# Side-chain swaps in a nanobody against a ChsH2 OB-fold protein

The target was the ChsH2 C-terminal OB-fold domain-containing protein of Leptospira ryugenii.

Target sequence: MNTLEWKGTQCKECGFIVAEDVLDCPSCGSSNLESVPIPETGAIYSFTVVHVGFGYMAERAPYILAIIELNPATKLTTVLEDVSDLQKIKIGTQVKLKRIDDQIGPIFSPT

Starting nanobody, numbered sequentially along the chain: EVQLVESGGGLVQAGGSLRLSCVASGILFGLPFMAWYRQPPGNERDWVATIEFRVPKYADSVKGRFTVSRDNAKNTLYLQMNSLEPEDTATYYCWDILNEIWGQGTLVTVSS

Backbone model:
């Protein structure tokens, strides 16, 4: 059984959504929160290639560090995988959740 | 342009606690690799802690007393400092590793 579900948090007071677990709403400060599934698809908002990494990520270099826009209210910083040709990705490229990494979190790939 | 602003420093008695914050603005690629450094008066800047995505690491001198954490929703890096000692007195800086940007610093003074 394959589960790729990653949970975010939605504020019940103002509706703000974040792609992570938080204790208080970053928009209004309310602690009235609920766990929600985050979207498993999105678009590249920005990216860069890290050619020489740091710490434990040094062994994974080079890798693509990206901000994924899951919806207008929700952005996630992560790594892209399965990019065979960097010239084929750009701002707006559609991506889909691939796997959950123990150290990085949700990892996405181009669709 | 990325800017980092630390806050939460001040005067505290030995054995006390403080929580420092580092708020980021102008983020282009998020804050996946962040660190805390400190500069004691008259000394060089020393590494305190790093957080890379979800994995923190600490200098031996602070391990078990300090905790780094990050709230990506608030673009904020935290340093919880417990069991403070006079030798923890320093200006504390946050550091964005990828963009190579320092904050302006926040002064922590631990009195005996």
């Amino acid at each position: 059984m394959n589960t790729l579900e990653w949970k975010g948090t939605q504020c019940k007071e103002c509706g703000f959504i974040v792609a992570e677990d938080v204790l208080d709403c970053p928009s209004c400060g309310s602690s009235n929160l609920e766990s929600v599934p985050i979207p498993e698809t999105g678009a590249i908002y920005s990216f860069t290639v890290v050619h020489v990494g740091f710490g434990y990520m040094a062994e994974r270099a080079p890798y693509i560090l990206a901000i994924i826009e899951l919806n207008p209210a929700t952005k996630l910083t992560t790594v892209l995988e399965d990019v065979s040709d960097l010239q084929k990705i750009k701002i707006g490229t559609q991506v889909k959740l691939k796997r959950i990494d123990d150290q990085i979190g949700p990892i996405f790939s181009p669709t | 342009e990325v800017q980092l602003v630390e806050s939460g420093g001040g005067l505290v008695q030995a054995g006390g606690s403080l929580r420092l914050s580092c708020v980021a603005s102008g983020i282009l690629f998020g804050l996946p690799f962040m660190a805390w450094y400190r500069q004691p008066p008259g000394n060089e800047r020393d590494w305190v802690a790093t957080i890379e995505f979800r994995v923190p690491k600490y200098a031996d001198s602070v391990k078990g007393r300090f905790t780094v954490s990050r709230d990506n929703a608030k673009n904020t890096l935290y340093l919880q400092m417990n069991s403070l000692e006079p030798e923890d007195t320093a200006t504390y800086y946050c550091w964005d590793i990828l963009n190579e940007i320092w904050g302006q610093g926040t002064l922590v003074t631990v009195s005996s």

All structures were modeled, so every effect on binding is a prediction and not a measurement.

## CDR1 and CDR2 at the target's strands

With L28I/F53L introduced into the starting design, the first reference, the binder was predicted to bind the target less readily. Binder L28 in CDR1 had made a backbone hydrogen bond to target S46, and F53 in CDR2 had rested against target M57, L65, V79 and I104. The mutant could not be placed reliably. Leucine may have filled that hydrophobic patch less well than a ring, but the two swaps could not be separated.

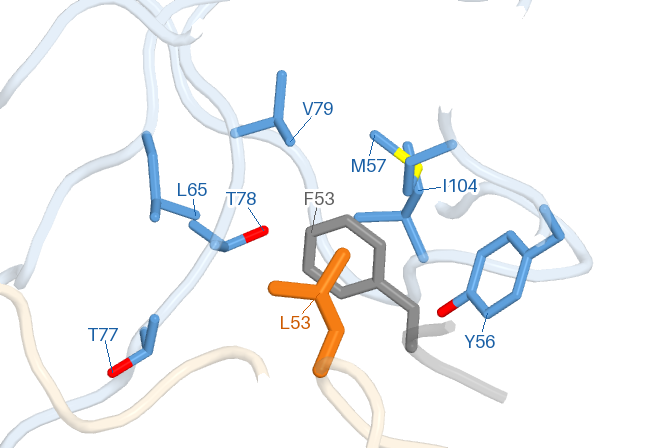
The F53L swap is shown with target M57, L65, V79 and I104, with the old side chain in gray, the new one in orange and target residues in blue. Each close-up shows one of several predicted models, with close polar atoms joined by dashes; the discussion ignores those that don't recur across predictions.

The F33L mutant looked like an improvement in the predictions and became the reference. Binder F33 in CDR1 had lain against target M57, whereas leucine only grazed M57 and Y63. Binder F29 gained contact with target A66, and binder E52 traded a hydrogen bond with target Y56 for packing and a hydrogen bond with M57. The smaller side chain may have given its neighbors room to settle.

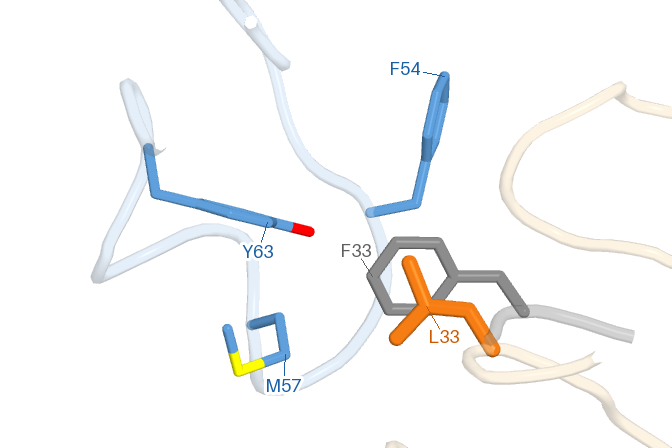
The F33L swap is shown with target F54, M57 and Y63.

The next change was P32Y/R54Y, and the predicted hold on the target was far tighter. In CDR1, binder P32 had touched target L65, while Y32 lay against T77. In CDR2, Y54 kept the arginine's contacts with target W6 and I104 and its backbone hydrogen bond to Q103, with side-chain packing moving from Q103 to G105. Flat rings plausibly covered these surfaces well, although neither swap could be credited alone. Both were carried forward.

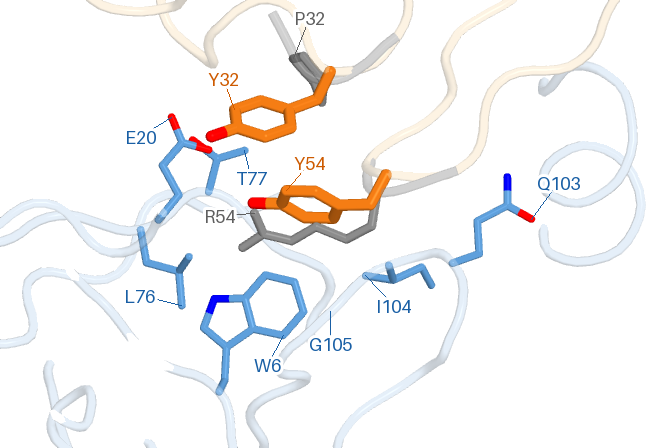
The P32Y and R54Y swaps are shown with target W6, T77, Q103, I104 and G105.

Engineered into this reference, Y32G was predicted to loosen binding greatly. The binder's tyrosine had covered target T77, and without it no dependable binding arrangement emerged. Glycine both removes the side chain and frees the backbone, so lost packing and a more mobile CDR1 were both plausible causes. Y32 was retained.

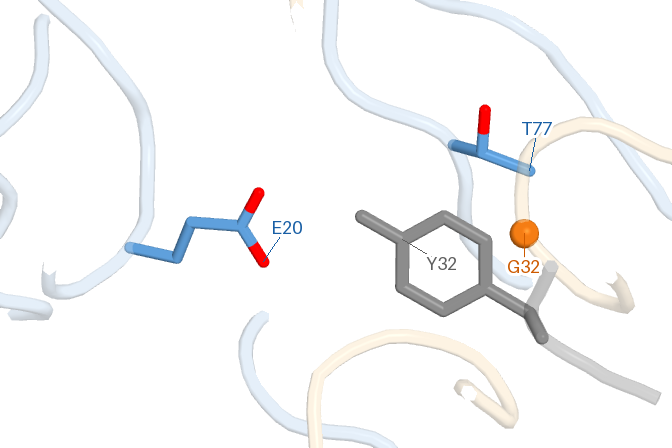
The Y32G swap is shown with target E20 and T77.

## The CDR2 tip

Carrying F53H/V55T, the binder was expected to engage the target much less readily, and the model gave no trustworthy placement. In the reference, binder F53 sat among target M57, Y63, L65, T78, V79 and I104, and V55 leaned on target Q103. Both swaps added polarity. Burying histidine among mostly hydrophobic residues was a likely cost, though the threonine may have contributed.

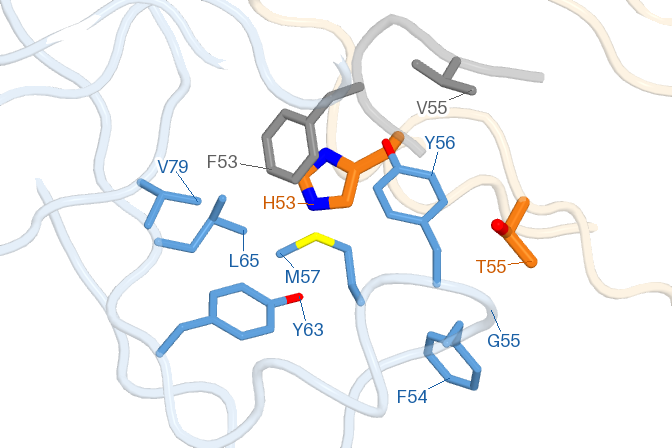
The F53H and V55T swaps are shown with target Y56, M57, Y63, L65 and V79.

The F53T mutant looked like a large step backward in the predictions. This swap alone left the binder's position on the target uncertain. Threonine is short and partly polar, and it probably could not span the pocket that the binder's phenylalanine had filled between target M57 and I104.

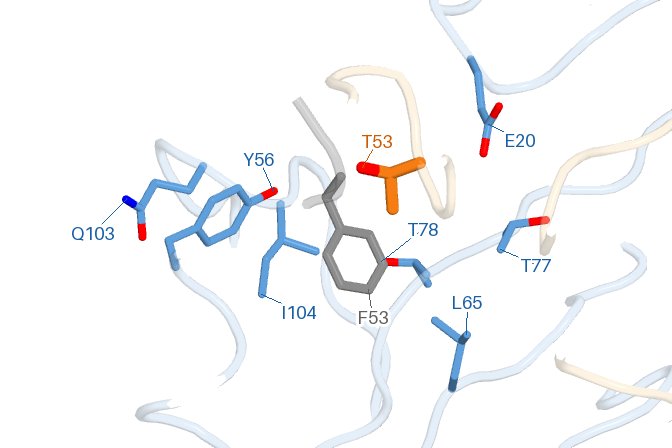
The F53T swap is shown with target L65, T77, T78 and I104.

For Y54D, the computed hold on the target was far looser. The binder adopted a different pose, in which the aspartate merely brushed target Y56. Gone were the tyrosine's contacts with target W6, I104 and G105 and the backbone hydrogen bond to Q103. A short, negatively charged side chain was presumably a poor match for this largely nonpolar surface, which also lies next to the acidic target residue D102.

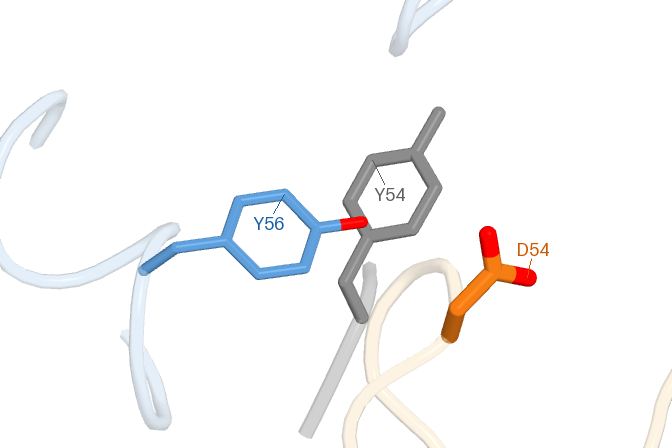
The Y54D swap is shown with target Y56, with the old binder laid onto the new pose.

## The surface around target L65

Introduced into the reference, F29N sharply weakened predicted binding. Binder F29 in CDR1 had spread across target S46, F47, T48, L65, A66 and I67. Asparagine kept the backbone hydrogen bond to target T77 but packed only against I67. A new salt bridge between binder R70 and target E20 did not make up the difference, which suggested that the ring's broad coverage was what mattered.

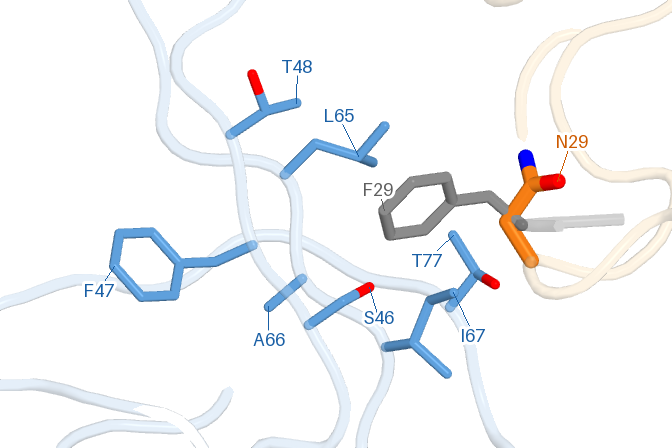
The F29N swap is shown with target S46, F47, T48, L65, A66, I67 and T77.

With L33M/F53Q, the binder was predicted to bind much less readily, and no reliable complex was obtained. Binder L33 had only skimmed target Y63 and L65, whereas F53 had been surrounded by the hydrophobic pocket. A polar amide in that pocket was the likelier cause, given the result for F53T, but the effect of methionine was not isolated.

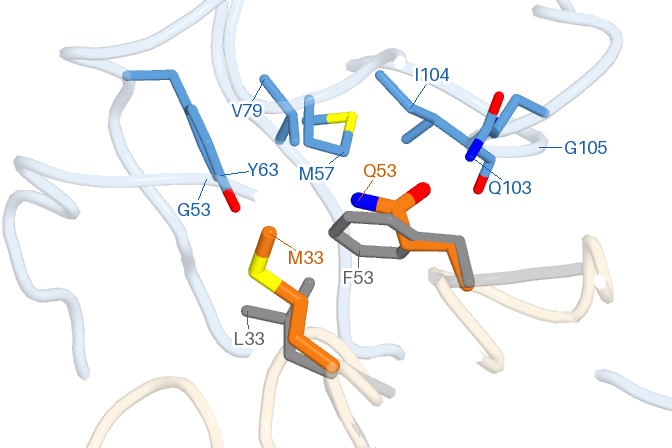
The L33M and F53Q swaps are shown with target M57, Y63, V79 and I104, with the mutant laid onto the earlier design's pose.

## CDR2 beside target Q103

The V55I mutant appeared to be a step backward in modeled binding. Isoleucine extended the binder's contact from target Q103 to D102, and binder W95 and L98 picked up target F54 and L65, respectively. However, binder T50 and E52 lost their contacts with target F54, including a hydrogen bond from E52 to its backbone. The extra bulk may have nudged CDR2 away from that loop.

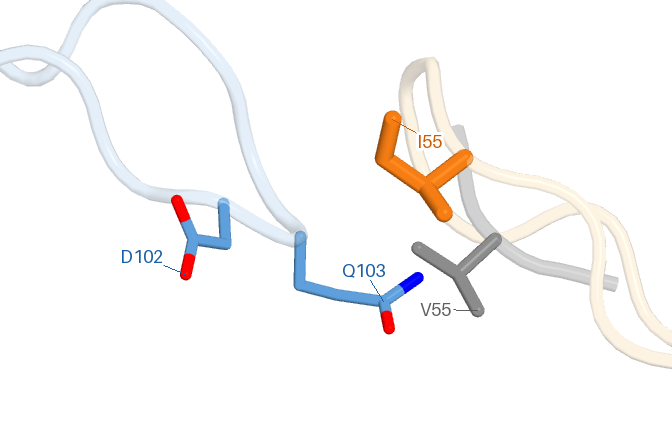
The V55I swap is shown with target D102 and Q103.

When the swap was V55P, the predicted grip was far looser. Unlike valine on target Q103, proline made no lasting contact, and the pose shifted. Binder F29 lost its hydrogen bond to target T77, and binder T50 lost its packing and E52 its hydrogen bond at target F54. New hydrogen bonds from binder R19 and Y32 to target S27 and Y63 did not compensate. Proline's constrained backbone probably distorted the CDR2 turn.

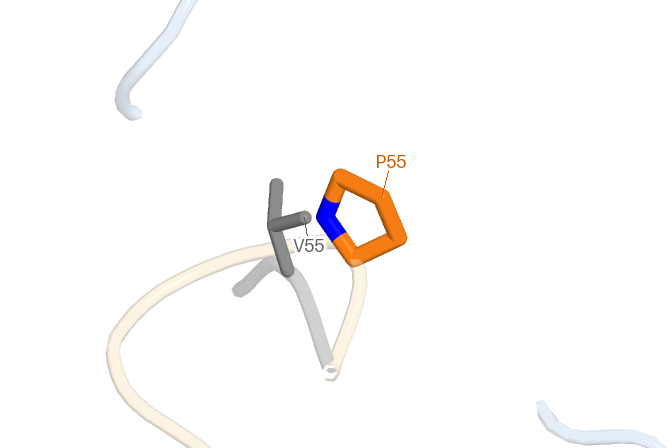
The V55P swap is shown with the old binder laid onto the new pose, with no target residue close enough to be drawn.

## CDR3 and the neighboring loops

Placed in CDR3 of the reference, L98Y was predicted to loosen binding markedly. Leucine had touched target V50, and tyrosine kept that contact while adding packing and a hydrogen bond at T48. The salt bridge from binder R70 to target E20 also appeared, whereas binder Y54 lost contact with target G105. These contacts did not explain so large a decline.

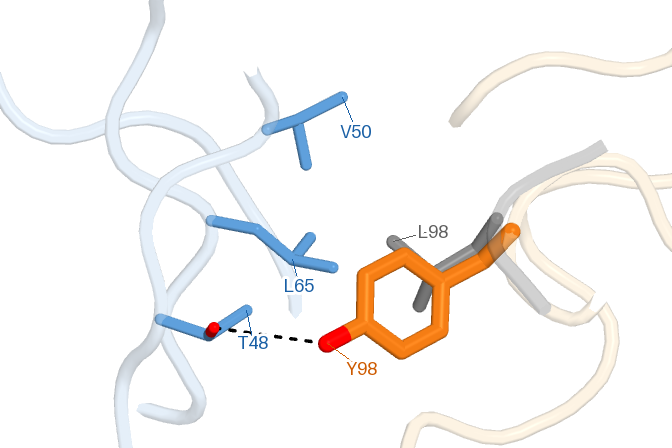
The L98Y swap is shown with target T48, V50 and L65.

With the reversion L33F, the binder was expected to bind less readily. The ring packed against target M57, Y63 and L65, where leucine had made only glancing contact with the latter two. Binder E52 gained contacts with target Y56 but lost its hydrogen bond to the F54 backbone, while binder T50 lost target F54 and binder F29 exchanged target S46 for T77. As in the forward swap, the ring seemed to pack locally at its neighbors' expense.

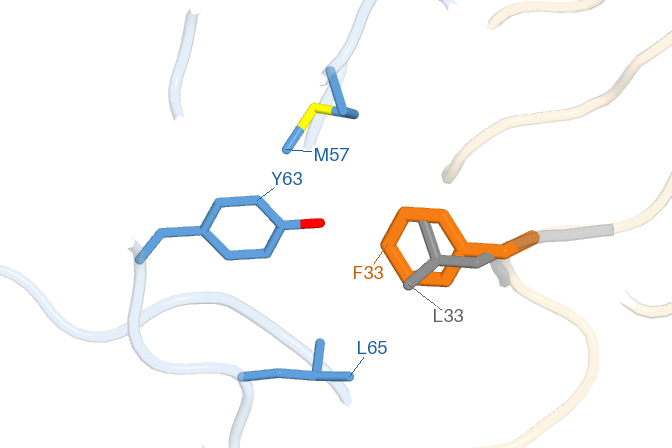
The L33F swap is shown with target M57, Y63 and L65.

The Y54S mutant looked like a setback in the predictions. Serine preserved the binder's backbone hydrogen bond to target Q103 but lost the packing against W6, I104 and G105. The side chain therefore appeared to contribute in its own right. The decline was milder than with aspartate, consistent with a neutral residue leaving the backbone pairing intact.

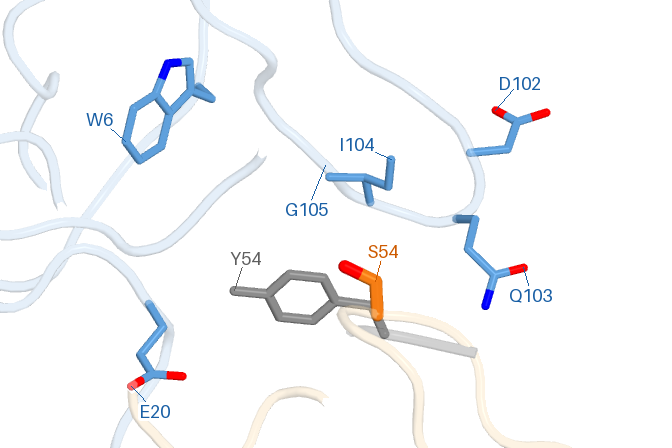
The Y54S swap is shown with target W6, Q103, I104 and G105.

For F53Y, the modeled hold was far looser. Tyrosine still packed against target Y63, L65, V79 and I104 and added a hydrogen bond to Y63, but it no longer touched M57 or T78. Binder Y54 lost both its backbone hydrogen bond to target Q103 and its contact with I104, although it gained P106 and binder V55 reached I104. Accommodating the hydroxyl probably pulled CDR2 out of register.

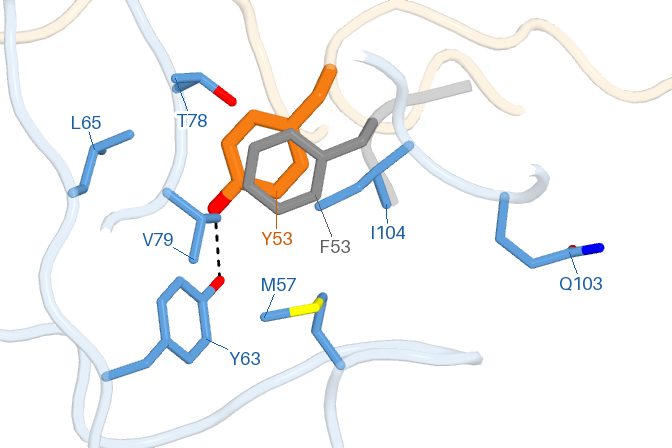
The F53Y swap is shown with target M57, Y63, L65, T78, V79 and I104.

Built into CDR3, I97L tightened predicted binding, and this mutant became the reference. Isoleucine had touched only target F54, whereas leucine also reached V52 and G53. Binder A35 gained contact with target F54, and binder E52 added hydrogen bonds to the backbone of target G55 and Y56. Moving the branch point farther from the backbone apparently let the side chain follow the target loop more closely.

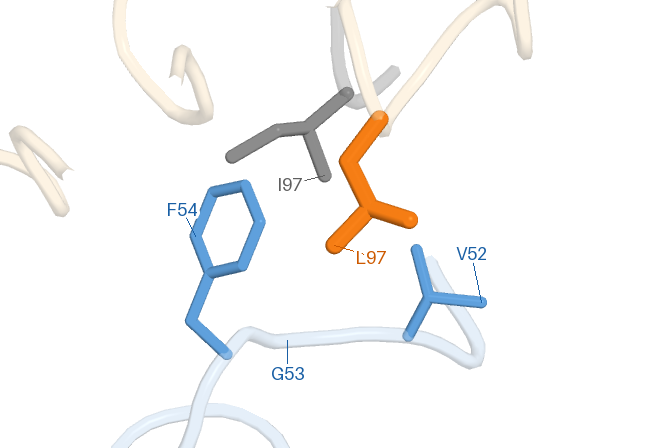
The I97L swap is shown with target V52, G53 and F54.

## CDR1 beside target S46 to T48

With F29Y, the binder was predicted to bind about as before, and the reference was unchanged. Tyrosine kept all of the phenylalanine's contacts and added hydrogen bonds to target S46 and the backbone of F47. These bonds may only have repaid the cost of removing water from the hydroxyl.

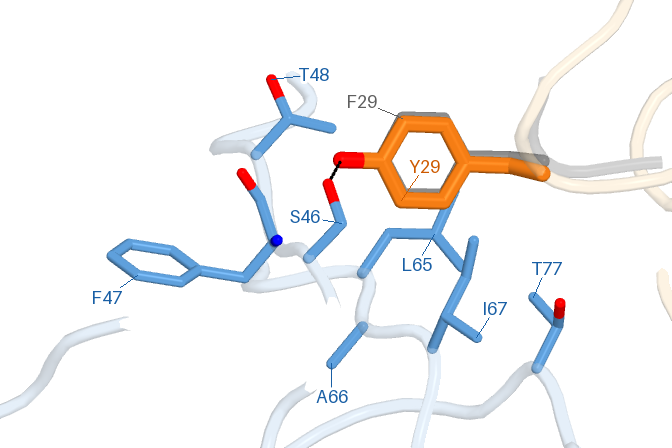
The F29Y swap is shown with target S46, F47, T48, L65, A66, I67 and T77.

The F29Q mutant looked like a major step backward in the predictions. Glutamine gave up the ring's packing and the backbone hydrogen bond to target T77, and only brushed K75 and T77 in a shifted pose. Binder L28 lost target I67, and binder E52 lost its bonds to target G55 and Y56, despite small packing gains elsewhere. As with asparagine, a polar amide seemed unable to replace the ring.

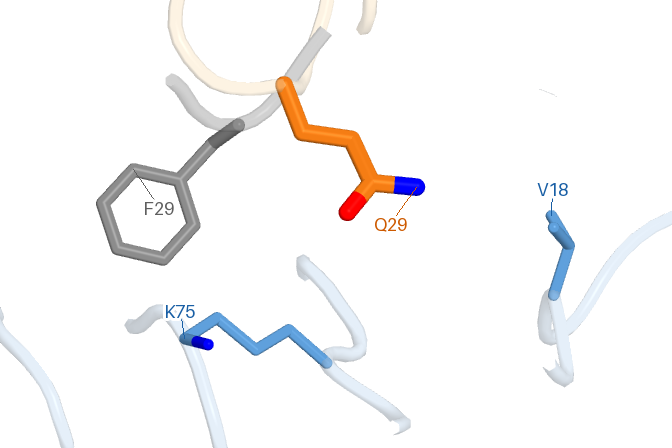
The F29Q swap is shown with target V18 and K75, with the old binder laid onto the new pose.

## The assembled interface

The best design carried P32Y/F33L/R54Y/I97L. It was predicted to bind far better than the starting nanobody, and its interface was modeled with confidence.

Final sequence: EVQLVESGGGLVQAGGSLRLSCVASGILFGLYLMAWYRQPPGNERDWVATIEFYVPKYADSVKGRFTVSRDNAKNTLYLQMNSLEPEDTATYYCWDLLNEIWGQGTLVTVSS

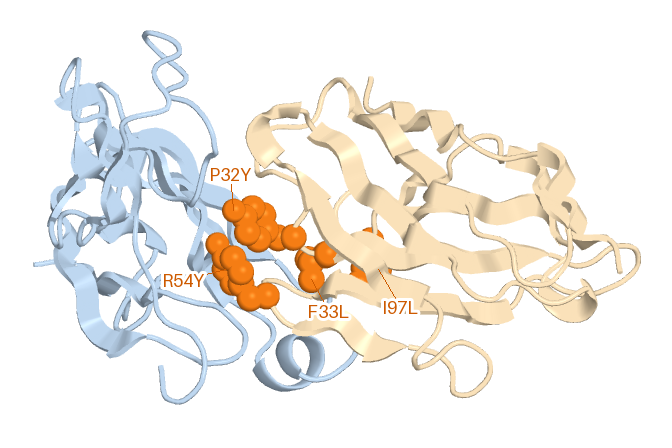
The final complex is shown with the target in pale blue, the binder in pale orange and the side chains that differ from the start as orange spheres.

The predictions favored aromatic rings at binder positions 29 and 53, on either side of target L65. Position 29, covering target S46 to T48 and L65 to I67, accepted phenylalanine or tyrosine but neither amide. Position 53, in the pocket formed by target M57, Y63, L65, V79 and I104, favored phenylalanine, and even an added hydroxyl was costly. Tyrosine was the best residue tried at position 32, against target T77, and at position 54, against I104 and G105 with its backbone bonded to Q103.

Around the target's V52 to M57 segment, the models favored moderate aliphatic side chains. Leucine was preferred at binder positions 33, 97 and 98, and valine at 55, beside target Q103. Binder E52 was never swapped, but in the best design it hydrogen-bonded along the target backbone from F54 to M57, and several poorer mutants lost part of that network.

The predictions argued against glycine at binder position 32, small or acidic residues at 54, proline at 55, and extra bulk at 33, 55 or 98. Added hydrogen bonds or salt bridges did not signal better predicted binding when they came at the expense of the aromatic packing or the seating of CDR2.